# Learning a binding site on a copper chaperone, one swap at a time

The target is the copper chaperone PCu(A)C from Pseudomonadota, one of a family of proteins that help deliver copper to respiratory enzymes. The sequence used here may be a single domain of it.

Target sequence: MRRLMAALLCIGFVSAPAAADEVKAGTITIADAWARATPPAAQVGGAYLILKNAGSPDKLVSASTPVAERTEFHRMSLEDGVMKMRHLPAIEVPAHGTIELKPGGTHLMLVGLKQPLKEGERFPLTLRFERSGTVELQVAVRKMGASGHGSH

The binder is a nanobody, a small antibody domain that grips its target mainly through three loops, CDR1, CDR2 and CDR3.

Starting binder: QVQLQESGGGLVQAGGSLRLSCAASEHTSYLFAMGWFRQAPGKEREFVAAIVLFDGVGYYADSVKGRFTISRDNAKRTQYLQMSSLKPEDTAVYYCAALKNTLPFTLPENYDYWGQGTQVTVSS

Modelled complex:
Amino acid sequence: MRRLMAALLCIGFVSAPAAADEVKAGTITIADAWARATPPAAQVGGAYLILKNAGSPDKLVSASTPVAERTEFHRMSLEDGVMKMRHLPAIEVPAHGTIELKPGGTHLMLVGLKQPLKEGERFPLTLRFERSGTVELQVAVRKMGASGHGSH
Amino acid sequence: QVQLQESGGGLVQAGGSLRLSCAASEHTSYLFAMGWFRQAPGKEREFVAAIVLFDGVGYYADSVKGRFTISRDNAKRTQYLQMSSLKPEDTAVYYCAALKNTLPFTLPENYDYWGQGTQVTVSS
């Protein structure tokens, strides 16, 4: 039956992004997704990535992962002499812009970790963009001391 | 709940260095931030430094930037405040503190647990 040819087409989809960690959703390229390893009893984790937009303005409006109860967007900011971690309802991605999520800046906060994030492991992350739709990607867990994109 | 104990305070001449330690009675992996505050006689407690635990980044009051460094040793359940280029204006009781919730970490009223304090005296 020709419906089984669709299973063979799924095999053709092994063209998942190479080990370069780039994934596309419409005009958005998501690159270098990573998280810090956590100690055994940590309840919160941090995850980071780069968003590159080749098109019209967009925004990241939600994220989820099975490794945490919820995922929130936050940014460190200095407000009236007080350093705060501000919740963001969305991350704006300007037309032809690049947004870097990183320690000490804008980041994904993994709230209610269900288990420790262990160095060398990967976990799935689902991102939803207002215009570019939904995409799933893998997040690489790096050592607890990791501080930036591209580090090995 | 965690108990905090500072150590390493003392008398030092201006331009000198000290390292303060803050030992925790249990692991601190559930905390949002660990901080240092100081209070001189007749003054309010003021923010010195904090480390946000999930990202490992240190934050500093303008008056101590470049002179003080906060760090942690998770295995020893201890945080440190390395103080260098000390000035008489740094004379105070220094307090270690812990913050559970994702609240502004430069405000002392947001912190849940406090140490007893350690005196730092900087002579001219």
């Amino acid at each position: 039956m020709r419906r089984l040819m669709a299973a063979l087409l799924c095999i053709g989809f092994v063209s998942a992004p190479a080990a370069a960690d780039e994934v596309k959703a419409g005009t958005i390229t998501i690159a270098d997704a990573w998280a810090r390893a956590t100690p055994p009893a940590a309840q919160v984790g941090g995850a980071y990535l780069i968003l590159k937009n080749a098109g019209s303005p967009d925004k990241l409006v939600s994220a989820s992962t099975p490794v945490a109860e919820r995922t929130e967007f936050h940014r460190m900011s200095l407000e009236d002499g007080v350093m705060k971690m501000r919740h963001l309802p969305a991350i704006e991605v300007p037309a032809h812009g690049t947004i870097e999520l990183k320690p000490g800046g804008t980041h994904l906060m993994l709230v209610g970790l269900k288990q420790p994030l262990k160095e060398g492991e990967r976990f799935p992350l689902t991102l939803r963009f207002e215009r570019s739709g939904t995409v799933e990607l893998q997040v690489a867990v790096r050592k607890m001391g990791a501080s930036g994109h591209g580090s090995h | 709940q965690v108990q905090l104990q500072e150590s390493g305070g003392g008398l030092v001449q201006a331009g000198g260095s000290l390292r303060l330690s803050c030992a925790a009675s249990e692991h601190t992996s559930y905390l949002f931030a660990m901080g240092w505050f100081r209070q001189a006689p007749g003054k309010e407690r003021e923010f010195v430094a904090a480390i946000v635990l999930f990202d490992g980044v240190g934050y500093y009051a303008d008056s101590v930037k470049g002179r003080f460094t906060i760090s942690r040793d998770n295995a020893k359940r201890t945080q440190y405040l390395q103080m260098s280029s000390l000035k008489p204006e740094d004379t105070a009781v220094y307090y270690c503190a812990a913050l559970k919730n994702t609240l502004p970490f430069t405000l002392p009223e947001n912190y849940d647990y406090w140490g007893q304090g350690t005196q730092v005296t900087v002579s001219s």

Residues in both chains are numbered straight along the sequences shown, not by an antibody scheme. All structures and binding effects described here were computed; none was measured.

The site on the target is a mostly greasy sheet with a more polar rim. Its strands offer Val44, Val82, Met76, Met83, Met85 and Met109, along with Arg36, Lys84 and His107. Loops add Pro39, Pro40 and Ala41 on one side and Pro103 and Gly104 on another. In the starting model, the binder's CDR1 met the proline loop through Ser29. In CDR2, Phe54 lay on Val44, Gly46, Met85 and His107, while Asp55 bonded to Arg36 and Gly104. CDR3 covered the methionines with Phe105 and Thr106. Each step below was tried on the running best, meaning the best-ranked design up to that point.

Step 1. The first swap was valine 52 to tryptophan, in CDR2. Valine 52 had no steady contact with the target. Here the swap sharply lowers predicted binding, so the starting design remained the running best. The model found no placement for the variant that could be trusted, so contacts cannot explain the drop. Tryptophan is much bulkier than valine, and crowding is a plausible cause.

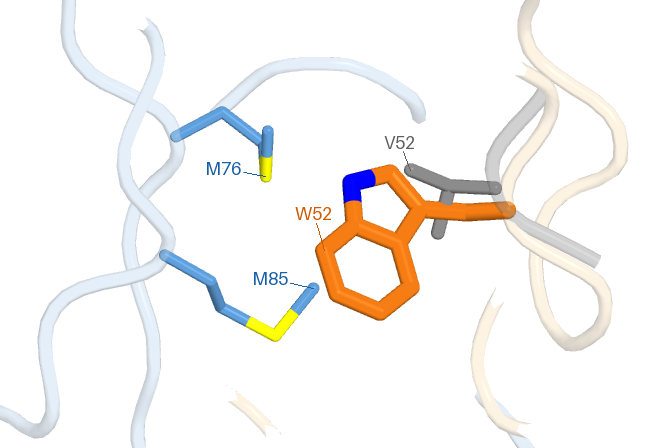
Valine 52 to tryptophan near the target's Met76 and Met85, with the old side chain in gray, the new one in orange and the target's residues in blue. These views use one predicted model apiece and draw its polar contacts as dashes; only those that persist from model to model count as bonds in the text.

Step 2. Two swaps came together: serine 29 to glycine in CDR1 and threonine 102 to valine in CDR3. Serine 29 rested on the target's Pro39, and threonine 102 only grazed Met109. Scoring of the pair against the target places it above the running best, a plain predicted gain, and both swaps were carried forward. Glycine 29 made only light contact with the loop from Pro39 to Ala42, and valine 102 still just grazed Met109. Elsewhere, the backbone of the binder's Phe54 gained a hydrogen bond to Arg36. The gain cannot be assigned to either swap from this step alone.

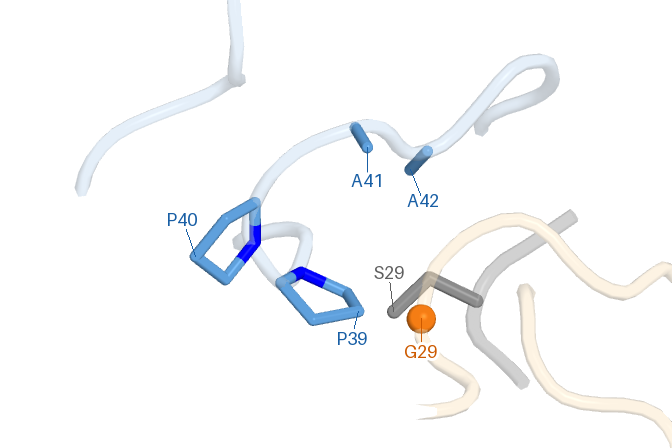
Serine 29 to glycine beside the target's Pro39, Pro40, Ala41 and Ala42.

Step 3. Next came proline 104 to glycine, in CDR3. Proline 104 had lain on the target's Lys84 in the starting model but had no steady contact in the running best. Predicted affinity for the glycine variant goes up, again plainly, and it became the new running best. Glycine 104 itself only brushed Val82, Met83 and Lys84. Its neighbor Phe105 gained a backbone-to-backbone hydrogen bond with Met83, while Thr106 lost its packing there. Glycine is more flexible than proline, which may have let the loop settle into that bond.

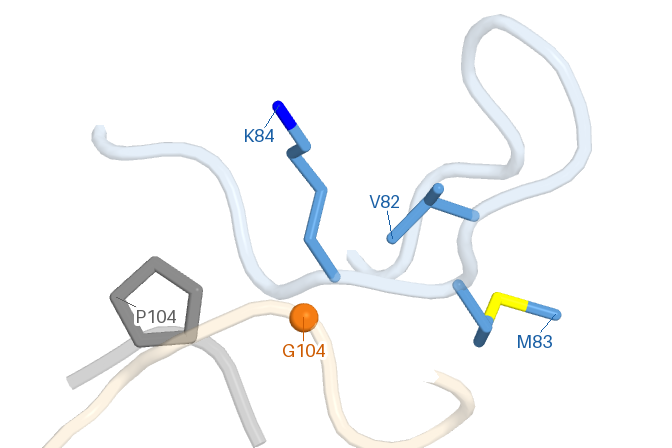
Proline 104 to glycine beside the target's Val82, Met83 and Lys84.

Step 4. This swap was phenylalanine 54 to glutamate, in CDR2. The phenylalanine ring covered the target's Val44, Gly46, Met85 and His107, and the residue's backbone bonded to Arg36. With glutamate there, the binder likely ranks far below the running best, and the swap was dropped. The model gave no dependable pose to inspect. A likely reason is that a charged side chain is a poor substitute for an aromatic ring on a largely nonpolar patch.

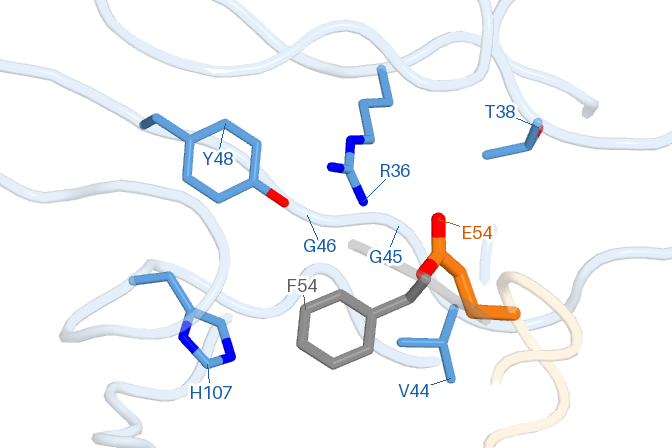
Phenylalanine 54 to glutamate, with the target's Arg36, Thr38, Val44, Gly45, Gly46, Tyr48 and His107.

Step 5. Two swaps were made at once: histidine 27 to arginine in CDR1 and phenylalanine 105 to threonine in CDR3. Histidine 27 sat against the target's Pro40. Phenylalanine 105 covered Met76, Met83 and Lys84 and shared a backbone hydrogen bond with Met83. If both swaps are applied to the binder, predicted binding will go down by a wide margin, so neither was kept. With no reliable pose, the contacts do not show which swap did the harm. Threonine does offer far less greasy surface to the methionines than phenylalanine.

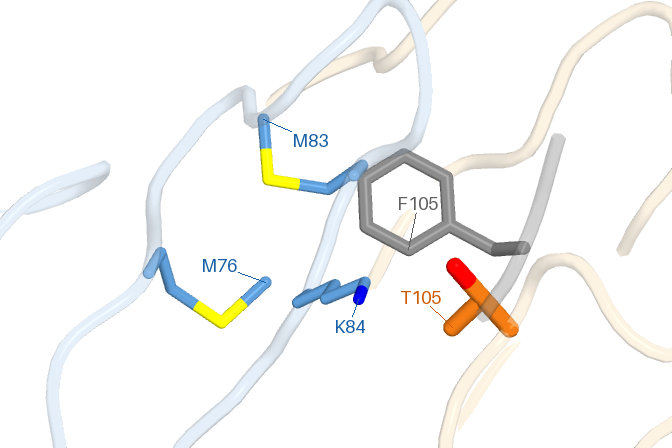
Phenylalanine 105 to threonine beside the target's Met76, Met83 and Lys84.

Step 6. Position 104 came up again, this time glycine 104 to tryptophan. The glycine only brushed the target's Val82, Met83 and Lys84. Here the swap strongly lowers predicted binding, and glycine stayed. Tryptophan 104 did find contacts of its own, on Lys84 and Met85. In the same model, Phe105 lost its backbone bond with Met83 and Leu107 lost its packing on Val82. The bulk of the new side chain probably displaced its neighbors.

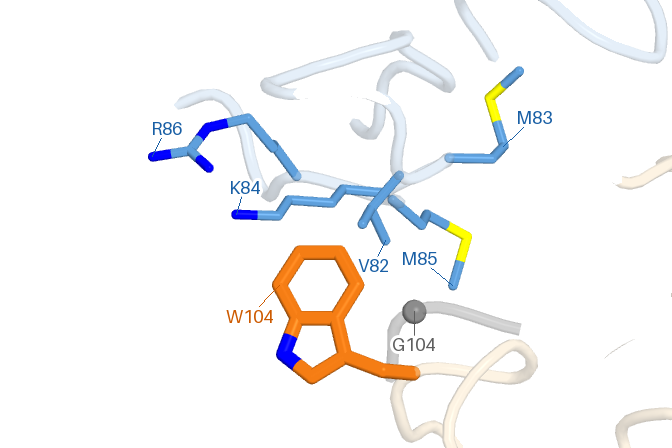
Glycine 104 to tryptophan beside the target's Val82, Met83, Lys84, Met85 and Arg86.

Step 7. The swap was glycine 29 to alanine, in CDR1. In the running best, glycine 29 shared a backbone-to-backbone hydrogen bond with the target's Pro40. Scoring of the alanine variant against the target places it below the running best, a plain predicted loss, and glycine was retained. Alanine 29 packed on Pro39, but the bond with Pro40 was gone. Even one added methyl group may be enough to shift how this stretch sits on the loop.

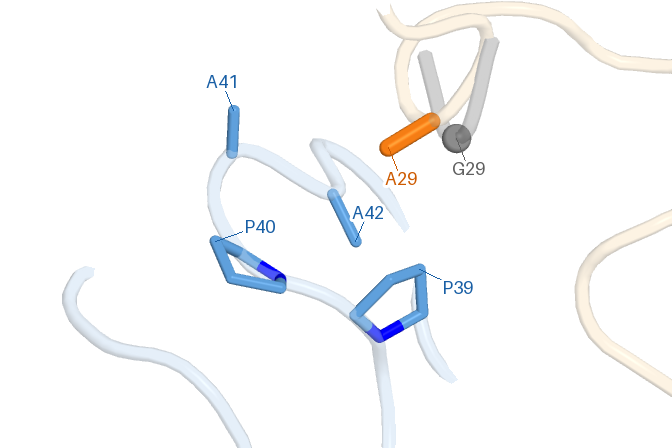
Glycine 29 to alanine beside the target's Pro39, Pro40, Ala41 and Ala42.

Step 8. Histidine 27 to tryptophan followed, also in CDR1. The histidine lay against the target's Pro40. Predicted affinity for the tryptophan variant goes down steeply, and the running best stood. Tryptophan 27 kept no steady contact with the target. The binder's Tyr30 gained packing on Val44, but Leu53 lost its backbone bond to Arg36 and Phe105 lost its bond with Met83. The larger ring system seems to fit poorly here, with effects that reach the other loops.

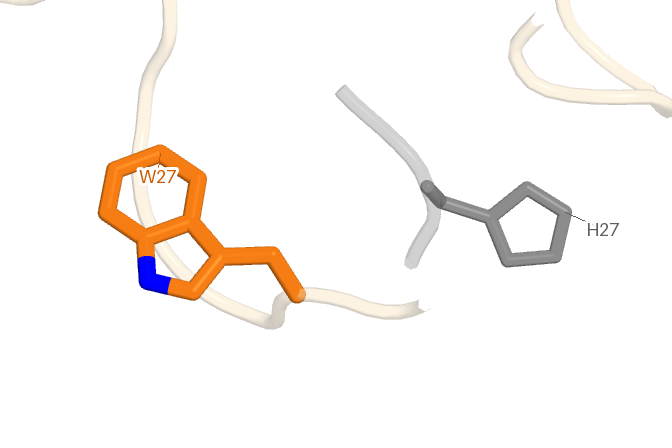
Histidine 27 to tryptophan, with the old binder laid onto the new pose and no target residue close enough to be drawn.

Step 9. Two neighbors in CDR2 changed together: phenylalanine 54 to glutamine and aspartate 55 to arginine. Phenylalanine 54 made the contacts described in step 4. Aspartate 55 packed on the target's Pro103, its side chain bonded to the backbone of Gly104, and its own backbone bonded to Arg36. With both swaps, the binder likely ranks far below the running best, and neither was adopted. No trustworthy pose emerged, and the two effects cannot be separated. One plausible problem is the placing of a positive arginine near the target's own Arg36.

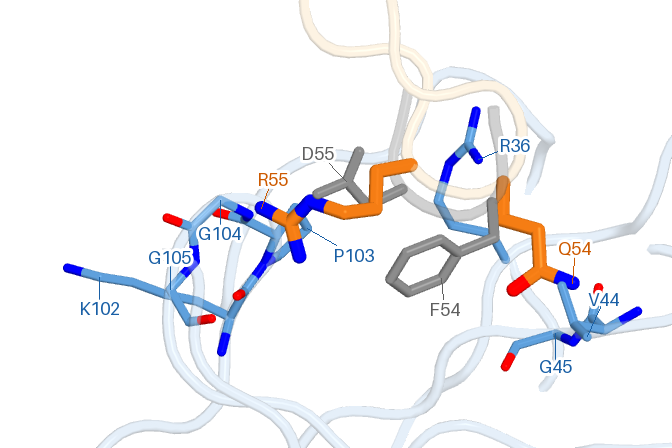
Phenylalanine 54 to glutamine and aspartate 55 to arginine, laid onto the earlier design's pose, with the target's Arg36, Val44, Gly45, Lys102, Pro103, Gly104 and Gly105.

Step 10. This pair was glycine 29 to serine, in CDR1, and leucine 53 to phenylalanine, in CDR2. Glycine 29 held its backbone bond with the target's Pro40, and the backbone of leucine 53 bonded to Arg36. If the pair is applied to the binder, predicted binding will go down, though not drastically, and both positions kept their old residues. Serine 29 packed on Pro39 and Ala41, phenylalanine 53 only skimmed Arg36, and Thr106 gained packing on Met83. Both original backbone bonds were missing, which may explain the loss, but the step does not divide the blame.

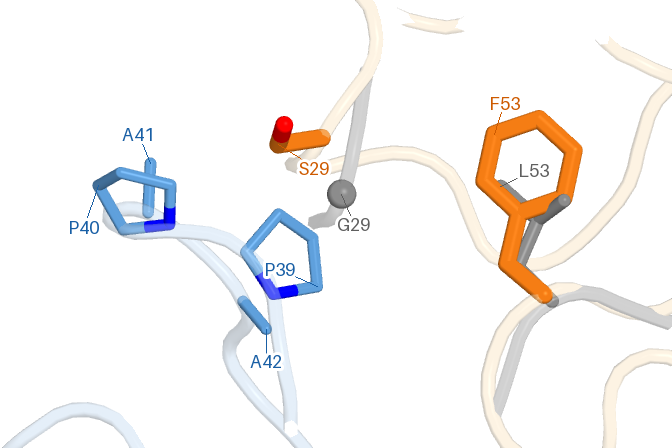
Glycine 29 to serine and leucine 53 to phenylalanine, with the target's Pro39, Pro40, Ala41 and Ala42.

Step 11. Glycine 29 to asparagine was paired with threonine 106 to isoleucine, in CDR3. Glycine 29 still bonded with the target's Pro40 through its backbone, while threonine 106 used its side chain to bond to the backbone of Met83. Here the pair greatly lowers predicted binding, and it was set aside. Asparagine 29 packed on Pro39 and bonded to the backbone of Pro40 through its side chain. Isoleucine 106 packed on Val82, but its hydrocarbon side chain cannot form a hydrogen bond, a likely part of the cost. Backbone bonds from Leu53 and Phe105 were lost too.

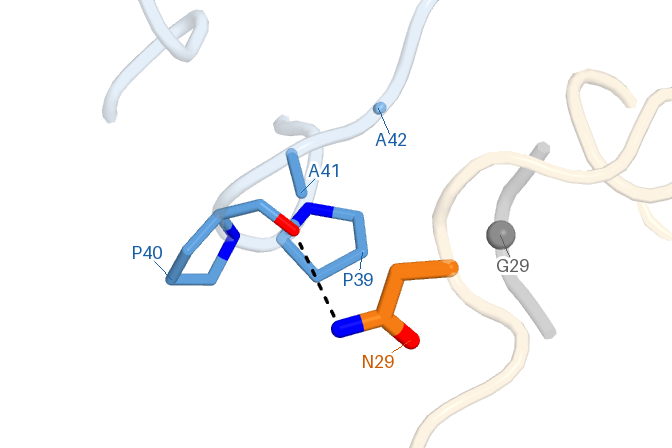
Glycine 29 to asparagine beside the target's Pro39, Pro40, Ala41 and Ala42.

Step 12. Glycine 29 to serine was then tried alone. The glycine's contact was the same backbone bond with the target's Pro40. Scoring of this single swap against the target places it below the running best, by a plain margin, so glycine remained. Serine 29 packed on Pro39 and Ala41 without the Pro40 bond. Val102 gained packing on Met109, and Thr106 gained packing on Met83. Those extra contacts evidently did not compensate in the prediction. Because serine was the starting residue, this also suggests that glycine 29 contributed to the gain in step 2.

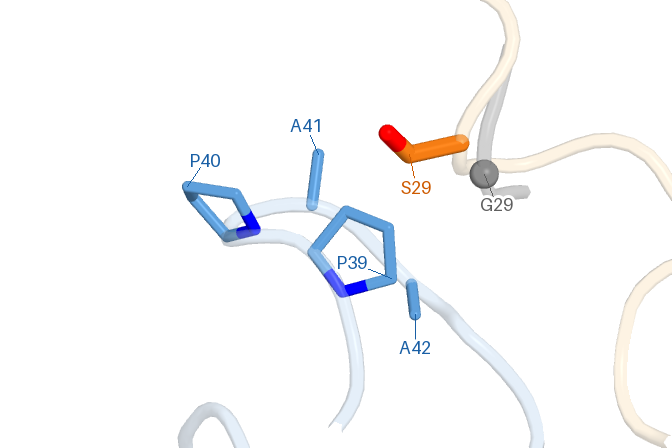
Glycine 29 to serine, tried alone, beside the target's Pro39, Pro40, Ala41 and Ala42.

Step 13. The swap was threonine 106 to asparagine, in CDR3. Threonine's side chain made one hydrogen bond, to the backbone of the target's Met83. Predicted affinity for the asparagine variant goes up by a large margin, and it became the new running best. Asparagine 106 bonded through its side chain to the backbones of both Gly81 and Met83, and packed on Val82 and Met83. The binder's framework residue Phe47 also gained packing on Met83. Asparagine's larger polar group probably suits this strand edge better.

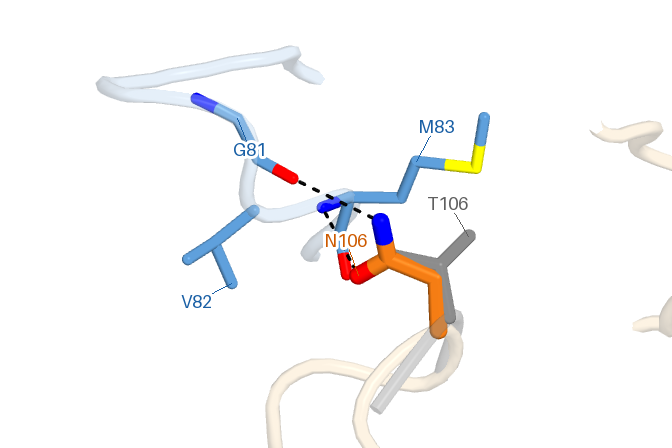
Threonine 106 to asparagine beside the target's Gly81, Val82 and Met83.

Step 14. Two CDR2 swaps arrived together: leucine 53 to arginine and aspartate 55 to asparagine. The backbone of leucine 53 bonded to the target's Arg36. Aspartate 55 packed on Pro103 and bonded through its side chain to the backbone of Gly104. With these swaps, the binder likely ranks far below the running best, and both were rejected. There was no dependable pose, so the contacts cannot apportion the loss. Together the swaps add a positive charge and remove a negative one near Arg36, which may well be unfavorable.

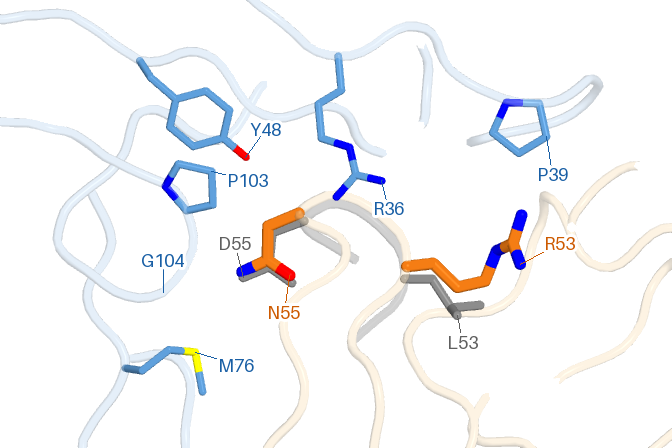
Leucine 53 to arginine and aspartate 55 to asparagine, with the target's Arg36, Pro39, Tyr48, Met76, Pro103 and Gly104.

Step 15. Valine 102 to leucine was next, in CDR3. In the running best, valine 102 packed on the target's Met85. If leucine is applied to the binder, predicted binding will stay about flat, and valine was kept. Leucine 102 reached both Met85 and Met109, Val52 gained packing on Met85, and Phe54 added Gly45 and Met109. Against that, Gly29 lost its backbone bond with Pro40. These gains and losses may roughly cancel.

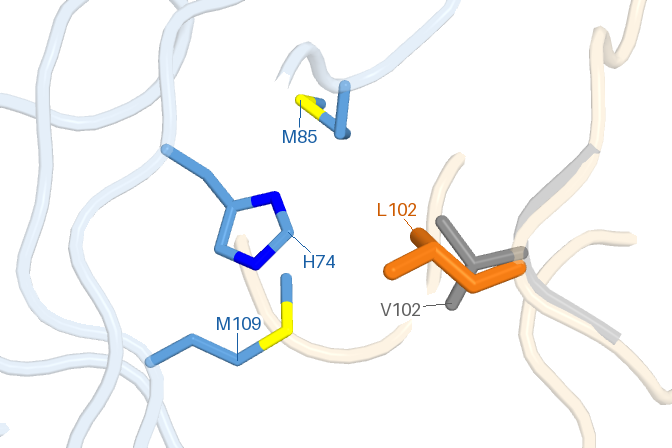
Valine 102 to leucine beside the target's His74, Met85 and Met109.

Step 16. The last swap was phenylalanine 105 to methionine. The phenylalanine covered the target's Met76, Met83 and Lys84 and shared a backbone bond with Met83. Here methionine markedly lowers predicted binding, so phenylalanine stayed. Methionine 105 kept the backbone bond but packed only on Met76. Val52 and Phe54 gained contacts, while Gly29, Tyr30 and Leu53 all lost backbone bonds. Methionine is greasy but has no aromatic ring, so the broad, flat face of phenylalanine probably matters here.

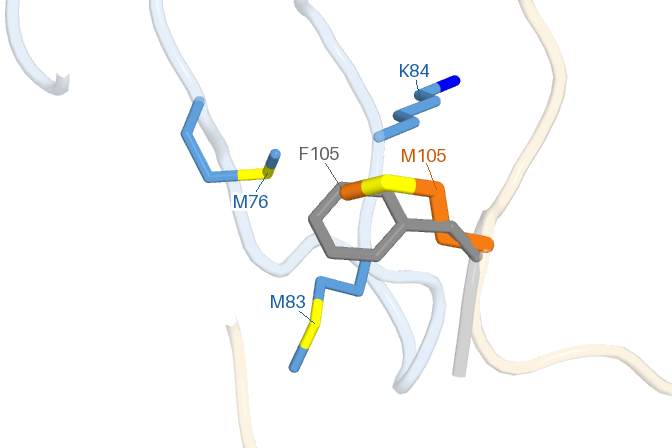
Phenylalanine 105 to methionine beside the target's Met76, Met83 and Lys84.

The overall best was therefore the design from step 13, which carries glycine 29, valine 102, glycine 104 and asparagine 106. It is predicted to bind far better than the starting design, and its modelled interface is confident.

Final binder: QVQLQESGGGLVQAGGSLRLSCAASEHTGYLFAMGWFRQAPGKEREFVAAIVLFDGVGYYADSVKGRFTISRDNAKRTQYLQMSSLKPEDTAVYYCAALKNVLGFNLPENYDYWGQGTQVTVSS

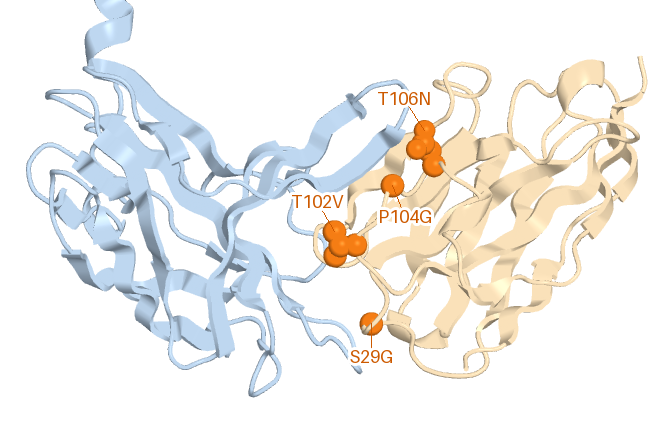
The whole final complex, with the target in pale blue, the binder in pale orange and the side chains that differ from the start as orange spheres.

What does this target want from a binder? The predictions favor a large aromatic residue at 105, over the target's methionines, since methionine there cost a great deal and threonine failed as part of a pair. They also favor phenylalanine at 54, against Val44, Gly46, Met85 and His107; glutamate failed alone, and glutamine failed alongside another swap.

Position 106 is best served by a side chain that can both hydrogen bond to the target's strand backbone and pack beside it. Asparagine did this best, while isoleucine appeared only in a losing pair. Two positions favor glycine. At 104 it beat proline, and tryptophan was costly. At 29 it beat alanine and serine, and asparagine did poorly in company. The lost bond with Pro40 cannot be the whole story at 29, because the leucine 102 variant lost it too and still held level.

Histidine 27 looks worth keeping, at least over tryptophan. At 102, valine and leucine were about equal, so a modest greasy side chain seems sufficient. Leucine 53 and aspartate 55 are best left alone, though with less certainty, because they changed only in pairs. Above all, the predictions advise against bulk at 27, 52 and 104, against polar or charged replacements for Phe54, and, more tentatively, against added positive charge near the target's Arg36.